# Side-chain swaps in a minibinder against a heme iron utilization protein

The target is a heme iron utilization protein from Campylobacterales, possibly a single domain of it.

Target sequence: MLKKFLDTFKSTVLSTLDENNNPFTSYAPFIKKDDKYYIYISSMAKHFKNLKKNKKVSLFFVEDETYCENIFRRKRVVLQCNSEIIPRDTKEFEQLVELFENKHGSTMKVLKSMKDFAFFEFIPFYGEAVFGFGEAYNIGGEKFDQLIERENLKGHSK

Starting binder sequence: SDREEIARLREEIRQALEARFGKTGDPDFAGSDEAVDLALFYFEDFEDDKVLIIGMRRLLAVLRS

All structures and binding outcomes here are computational predictions, and none comes from an assay.

## Round 1: F46Y

The model says F46Y weakens the interface. The binder's loop residue F46 rests against target S42, M44 and A45, whereas the tyrosine variant cannot be placed reliably. An added hydroxyl needs room and a polar partner, but without a trustworthy structure the cause stays open. The starting design remains the running best.

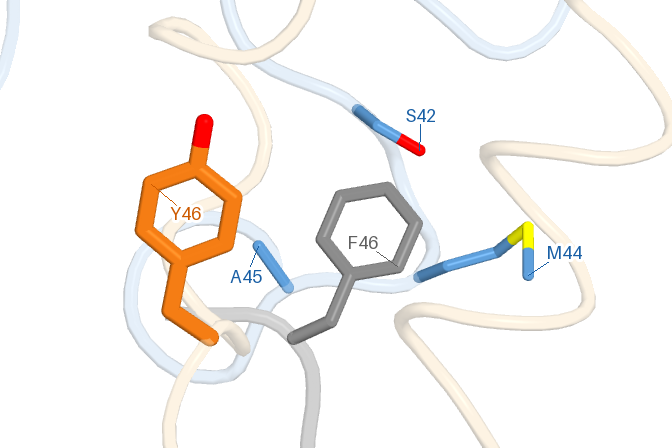
F46Y overlaid on the earlier pose, with the old side chain gray, the new one orange, and target S42, M44 and A45 blue. Only one of the repeated predictions is pictured each time, with dashes for its possible hydrogen bonds; a bond that most other predictions lack is treated as absent in the text.

## Round 2: G55I

If G55I is tested, it should come out behind the running best. G55, in the binder's third helix, only grazes target M44 and M114. The variant has no dependable pose and is dropped; a branched side chain may be too bulky where this helix approaches the target.

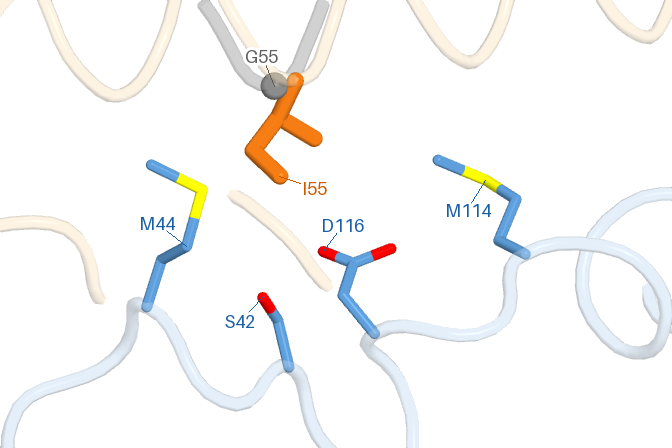
G55I with target S42, M44, M114 and D116.

## Round 3: Y42N

With Y42N, the binder is predicted to bind more weakly. Y42, in its second helix, lies against target P29, Y40, F100, M108, L111 and F117. Small, polar asparagine probably cannot fill this largely hydrophobic site, and no convincing complex emerges. Tyrosine stays.

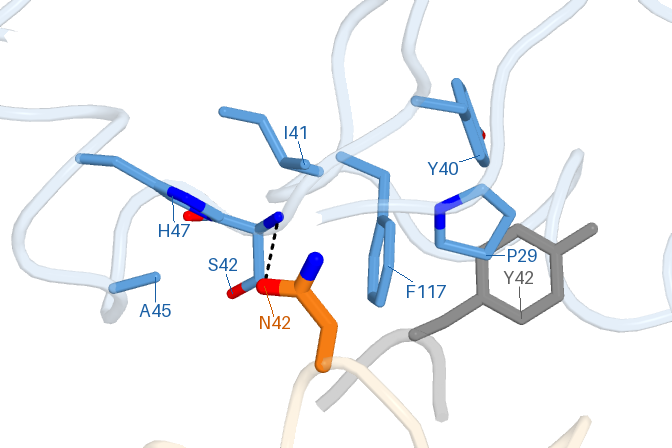
Y42N with target residues including P29, Y40 and F117.

## Round 4: F43M/E44L

The binder is changed by F43M/E44L, and the expected result is impaired binding. In its loop, F43 contacts target L111, M114 and F117, while E44 skims target Y27, A45 and H47. The variant's placement is uncertain, and the pair is discarded. Losing the aromatic ring may matter, but the two effects cannot be separated.

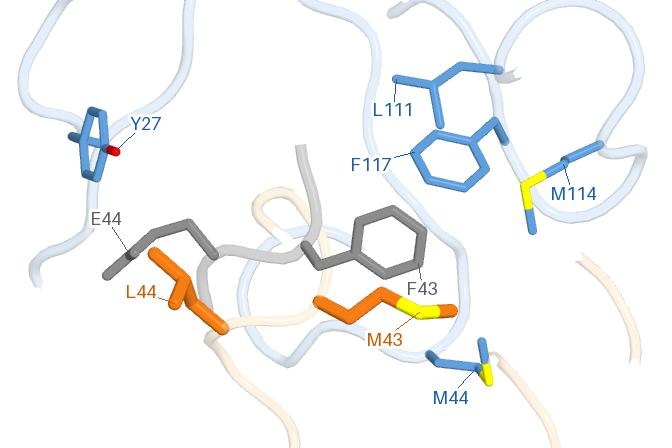
F43M/E44L with target Y27, M44, L111, M114 and F117.

## Round 5: A39F

The model estimates that A39F boosts binding. Alanine in the binder's second helix scarcely reaches target T107, whereas phenylalanine packs against T107, V110 and L111. The ring probably covers nonpolar surface that a methyl group leaves open.

Elsewhere, binder F41 gains contact with target Y27 and binder R58 forms a salt bridge to target D116, although binder F43 loses target L111. A39F is carried forward.

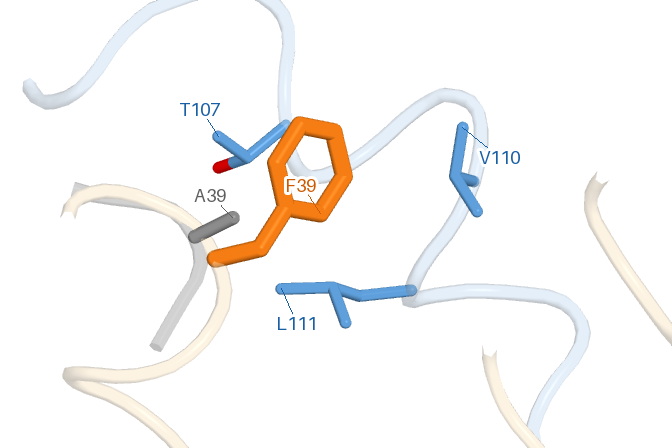
A39F with target T107, V110 and L111.

## Round 6: R58F/L63Y

When R58F/L63Y is introduced into the running best, predicted binding is greatly weakened. Both positions are in the binder's third helix, where R58 pairs with target D116 and L63 touches target V110. Phenylalanine cannot form that salt bridge, and tyrosine may crowd the leucine's site. With no reliable pose, either explanation remains possible, and neither swap is kept.

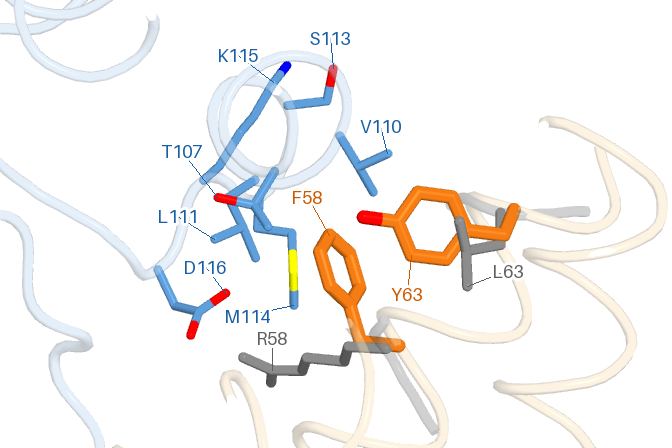
R58F/L63Y overlaid on the earlier pose, with target residues including V110, M114 and D116.

## Round 7: V51A

According to the model, V51A strengthens the interface. Valine and alanine at this third-helix position both contact target M44, so the contacts do not explain the gain. Alanine's greater preference for helices is one possible contribution. The swap joins the running best.

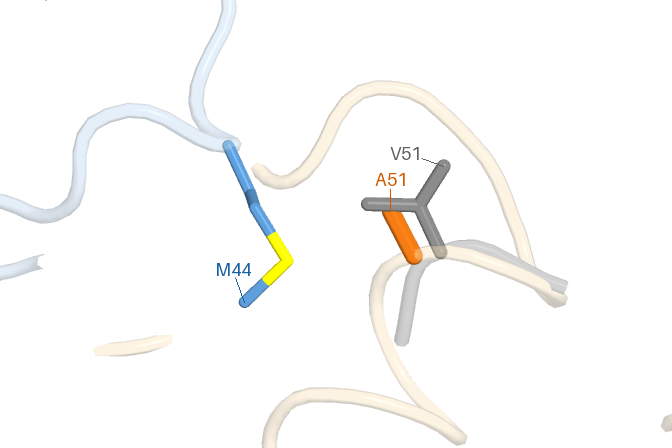
V51A with target M44.

## Round 8: F43L/E47W

In a test, F43L/E47W should fall far behind the running best. At binder loop position 43, leucine keeps target F117 but loses M114. Binder E47 has a backbone hydrogen bond to target M44 and a salt bridge to target K49; tryptophan makes neither and merely brushes target F24.

Binder D45 also loses its backbone bond to target K46, despite gaining a hydrogen bond to target H47, and binder Y42 loses target F100. Together the swaps appear to unsettle the loop, and both are rejected.

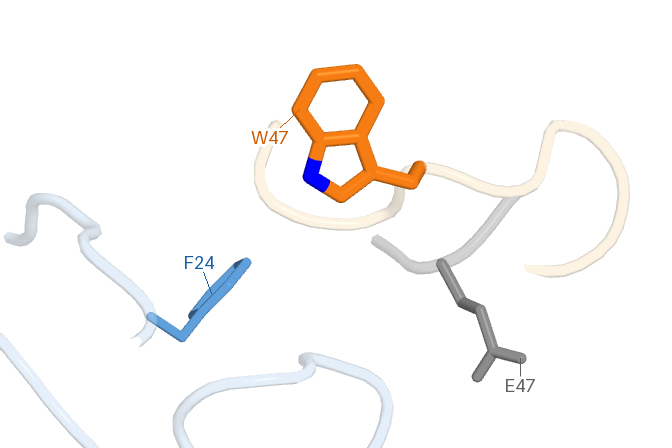
E47W with target F24, the old binder overlaid on the new pose.

## Round 9: F21L/F46Y

The F21L/F46Y binder is predicted to bind about as strongly as the running best. Leucine in the first helix gives up F21's contact with target V110, which binder R20 now touches. In the loop, Y46 keeps target S42 and M44, loses A45 and adds a hydrogen bond to S42.

Gains and losses may cancel, and the pair is not adopted. The contrast with round 1 suggests that the effect of F46Y depends on the surrounding sequence.

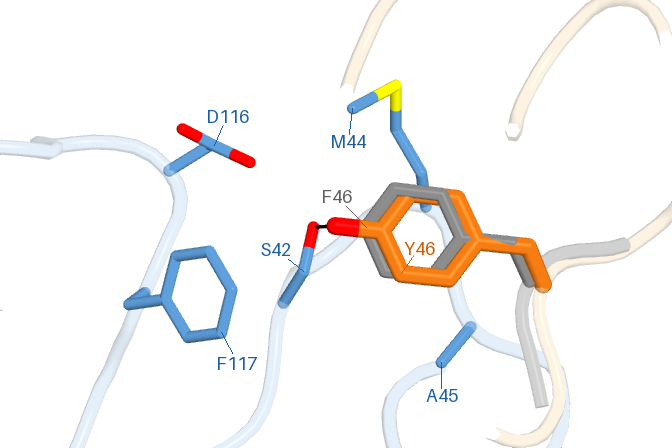
F46Y with target S42, M44, A45, D116 and F117.

## Round 10: E44Q/L63I

The next change is E44Q/L63I, and enhanced binding follows in the model. Binder loop residue E44 hardly meets target Y27, but neutral glutamine packs against it and forms a hydrogen bond. In the third helix, isoleucine touches target V110 more lightly than leucine does.

Binder F41 gains target K10 and S11, and binder F43 regains target L111, while binder Y42 and D45 lose packing on target F117 and H47, respectively. Glutamine is a plausible source of the benefit, but this round does not isolate it. Both swaps are kept.

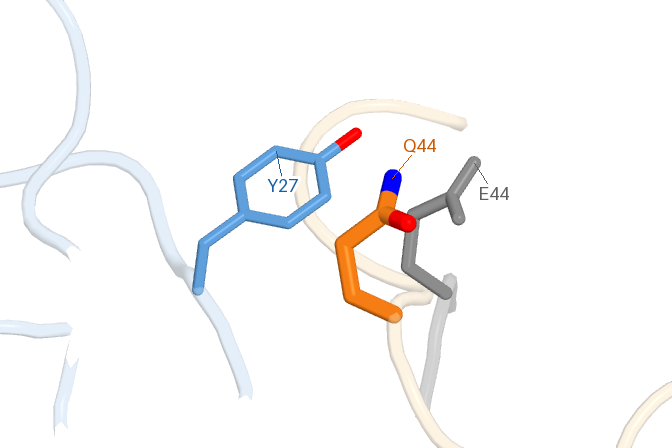
E44Q with target Y27.

## Round 11: L59F

By the model's estimate, L59F diminishes binding. Leucine in the binder's third helix contacts target M114, and phenylalanine reaches V110 and L111 as well. However, binder F29, F41 and D45 lose target K109, K10 and F24, respectively. The larger ring may buy local contact at the expense of the wider fit, and leucine is retained.

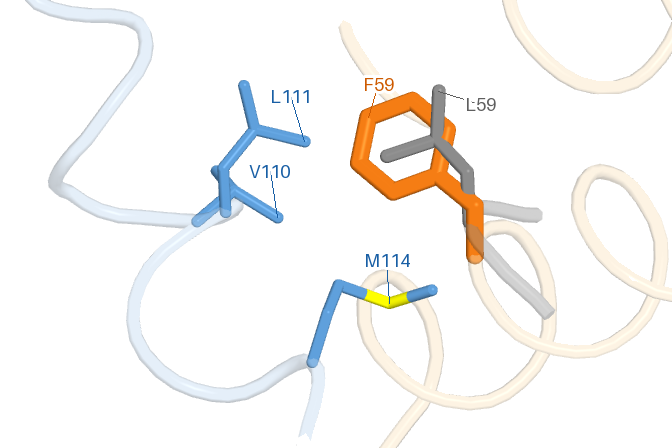
L59F with target V110, L111 and M114.

## Round 12: F39S/A51G

Introducing F39S/A51G weakens computed binding. Serine in the binder's second helix keeps target T107 but loses V110 and L111, the hydrophobic contacts that phenylalanine supplies. At binder position 51, alanine and glycine both only graze target M44. Lost packing, a more flexible third helix, or both could be responsible. The running best is unchanged.

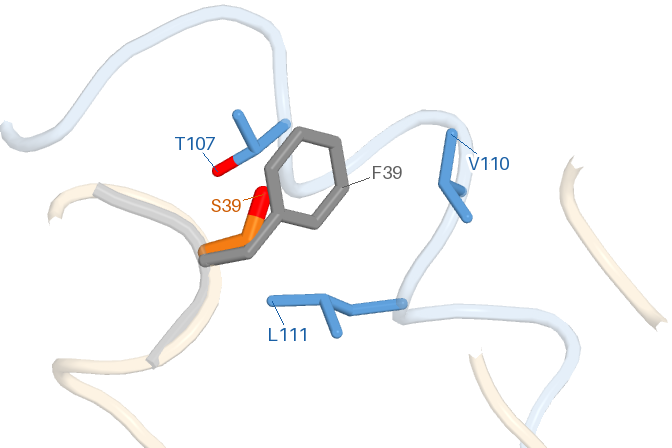
F39S with target T107, V110 and L111.

## Round 13: E47Q

The model says E47Q leaves the interface about as strong as before. This binder loop position keeps its backbone hydrogen bond to target M44, while its salt bridge to target K49 becomes a hydrogen bond. A neutral polar partner therefore seems sufficient for the lysine. With no clear gain, glutamate stays.

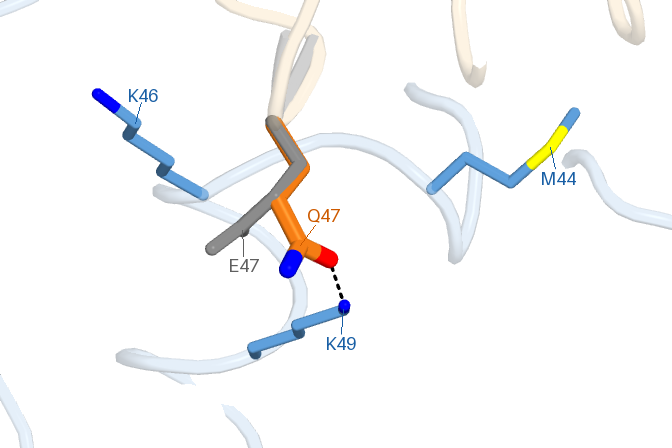
E47Q with target M44, K46 and K49.

## Round 14: E18A/F29L

If E18A/F29L is tested, it should come out ahead of the running best. Binder position 18, in the first helix, makes no lasting target contact before or after. At loop position 29, leucine keeps target S106 but gives up K109 and V110, and neighbouring binder D28 gains target G105.

These contacts do not readily explain the improvement, which might arise from helix stability or loop fit. Both swaps are carried forward.

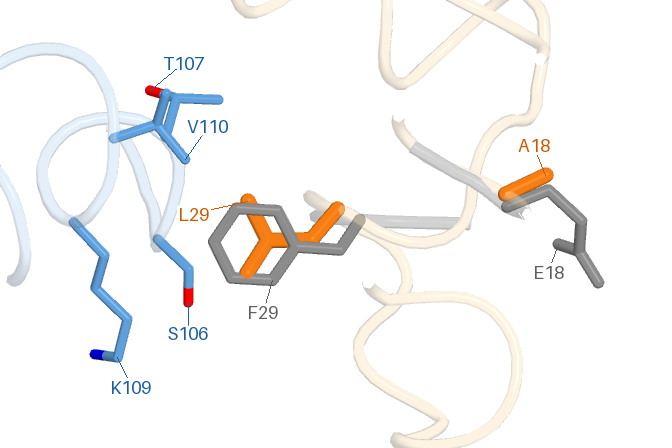
E18A/F29L with target S106, T107, K109 and V110.

## Round 15: Q44M

The Q44M binder is expected to bind more weakly than the running best. Methionine in the binder's loop still lies against target Y27 but lacks glutamine's hydrogen bond, and binder F41 loses target K10. This single swap suggests that the polar amide offers something packing alone does not. Glutamine is retained.

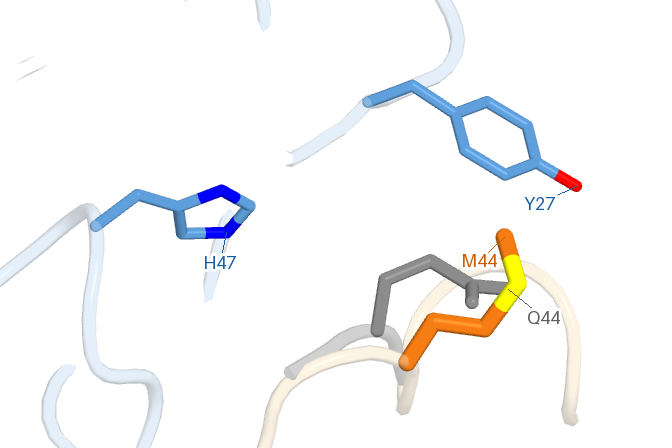
Q44M with target Y27 and H47.

## Round 16: F39V/I63D

The binder is changed by F39V/I63D, and the predicted consequence is severe impairment. Valine in the second helix touches target T107 but misses V110 and L111, as serine does. Aspartate in the third helix, like isoleucine, only brushes target V110, but brings a charge near that nonpolar side chain.

Binder F41 and F43 also lose target K10 and L111, respectively. Poorer coverage of the hydrophobic patch is a likely cause, though each swap's share is unknown. Neither is kept.

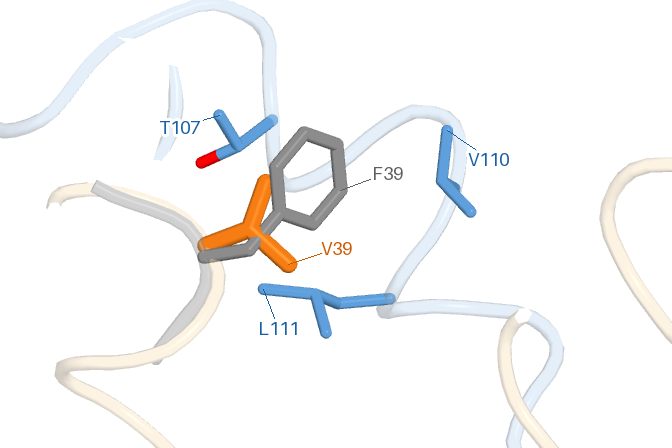
F39V with target T107, V110 and L111.

## Round 17: Y42H

The model estimates that Y42H reduces binding. Histidine in the binder's second helix keeps target L111 and F117 and forms a hydrogen bond to T107, but loses P29, Y40, F100 and M108. Adjacent binder F41 loses target K10 and S11. As with asparagine, a smaller, more polar side chain seems unable to fill the site, so tyrosine stays.

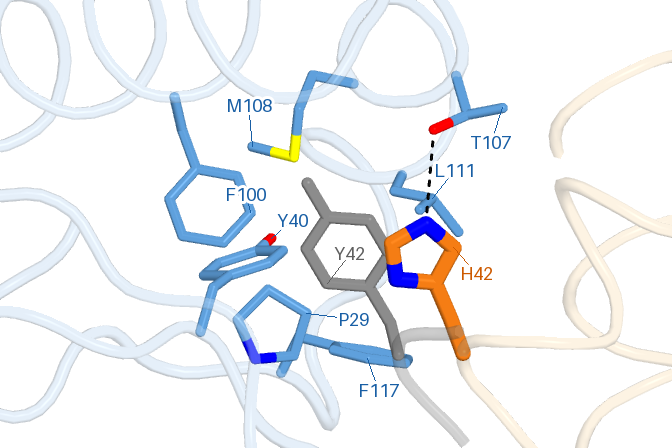
Y42H with target P29, Y40, F100, T107, M108, L111 and F117.

## Round 18: D26N/F46L

When D26N/F46L is introduced, modelled binding is weakened. Both positions lie in binder loops. Asparagine preserves the hydrogen bond to target S106, while leucine keeps target M44 but trades S42 for A45. Binder F41 also loses target K10. The missing ring may be the cause, although an effect of the lost charge cannot be excluded. The pair is dropped.

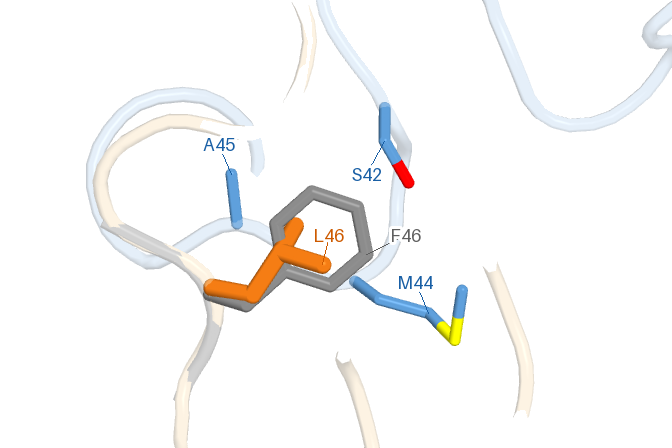
F46L with target S42, M44 and A45.

## The resulting design

The best design overall is that of round 14, which carries E18A/F29L/A39F/E44Q/V51A/L63I. It is predicted to bind far better than the start, and its interface is modelled with confidence.

Final binder sequence: SDREEIARLREEIRQALAARFGKTGDPDLAGSDEAVDLFLFYFQDFEDDKALIIGMRRLLAVIRS

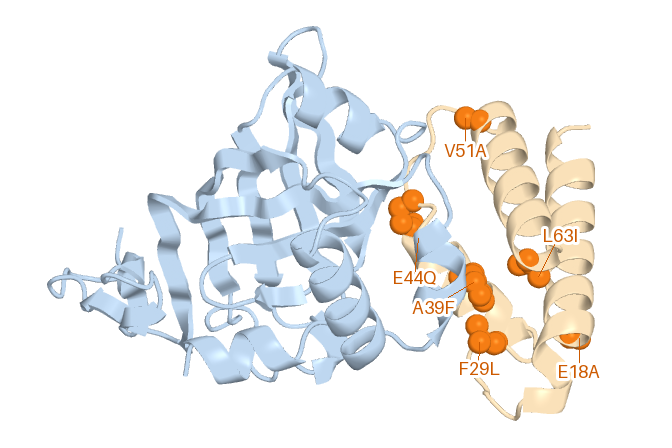
The whole final complex, with the target pale blue, the binder pale orange, and side chains that differ from the start as orange spheres.

## What this target wants from a binder

The predictions favor an aromatic cluster against the target's hydrophobic surface. Binder Y42 occupies the site around target P29, Y40, F100 and M108, binder F39 covers target T107, V110 and L111, and binder F43 meets target L111, M114 and F117. Single swaps support large rings at positions 39 and 42, while the evidence for 43 comes only from pairs. Binder F41 and F46 extend the packing toward target Y27 and M44, respectively.

Around this cluster, the predictions favor matched polar groups: glutamine at binder position 44 for target Y27, and glutamate or glutamine at 47 for target K49. The best design also has hydrogen bonds from binder D26 and D28 to target S106, a backbone bond from binder D45 to target K46, and a salt bridge from binder R58 to target D116.

On the binder's third helix, the predictions favor modest size, with alanine over valine at 51, glycine over isoleucine at 55 and leucine over phenylalanine at 59. They argue against adding bulk along this face, shrinking the central aromatic residues, or replacing the polar partners with hydrophobic side chains.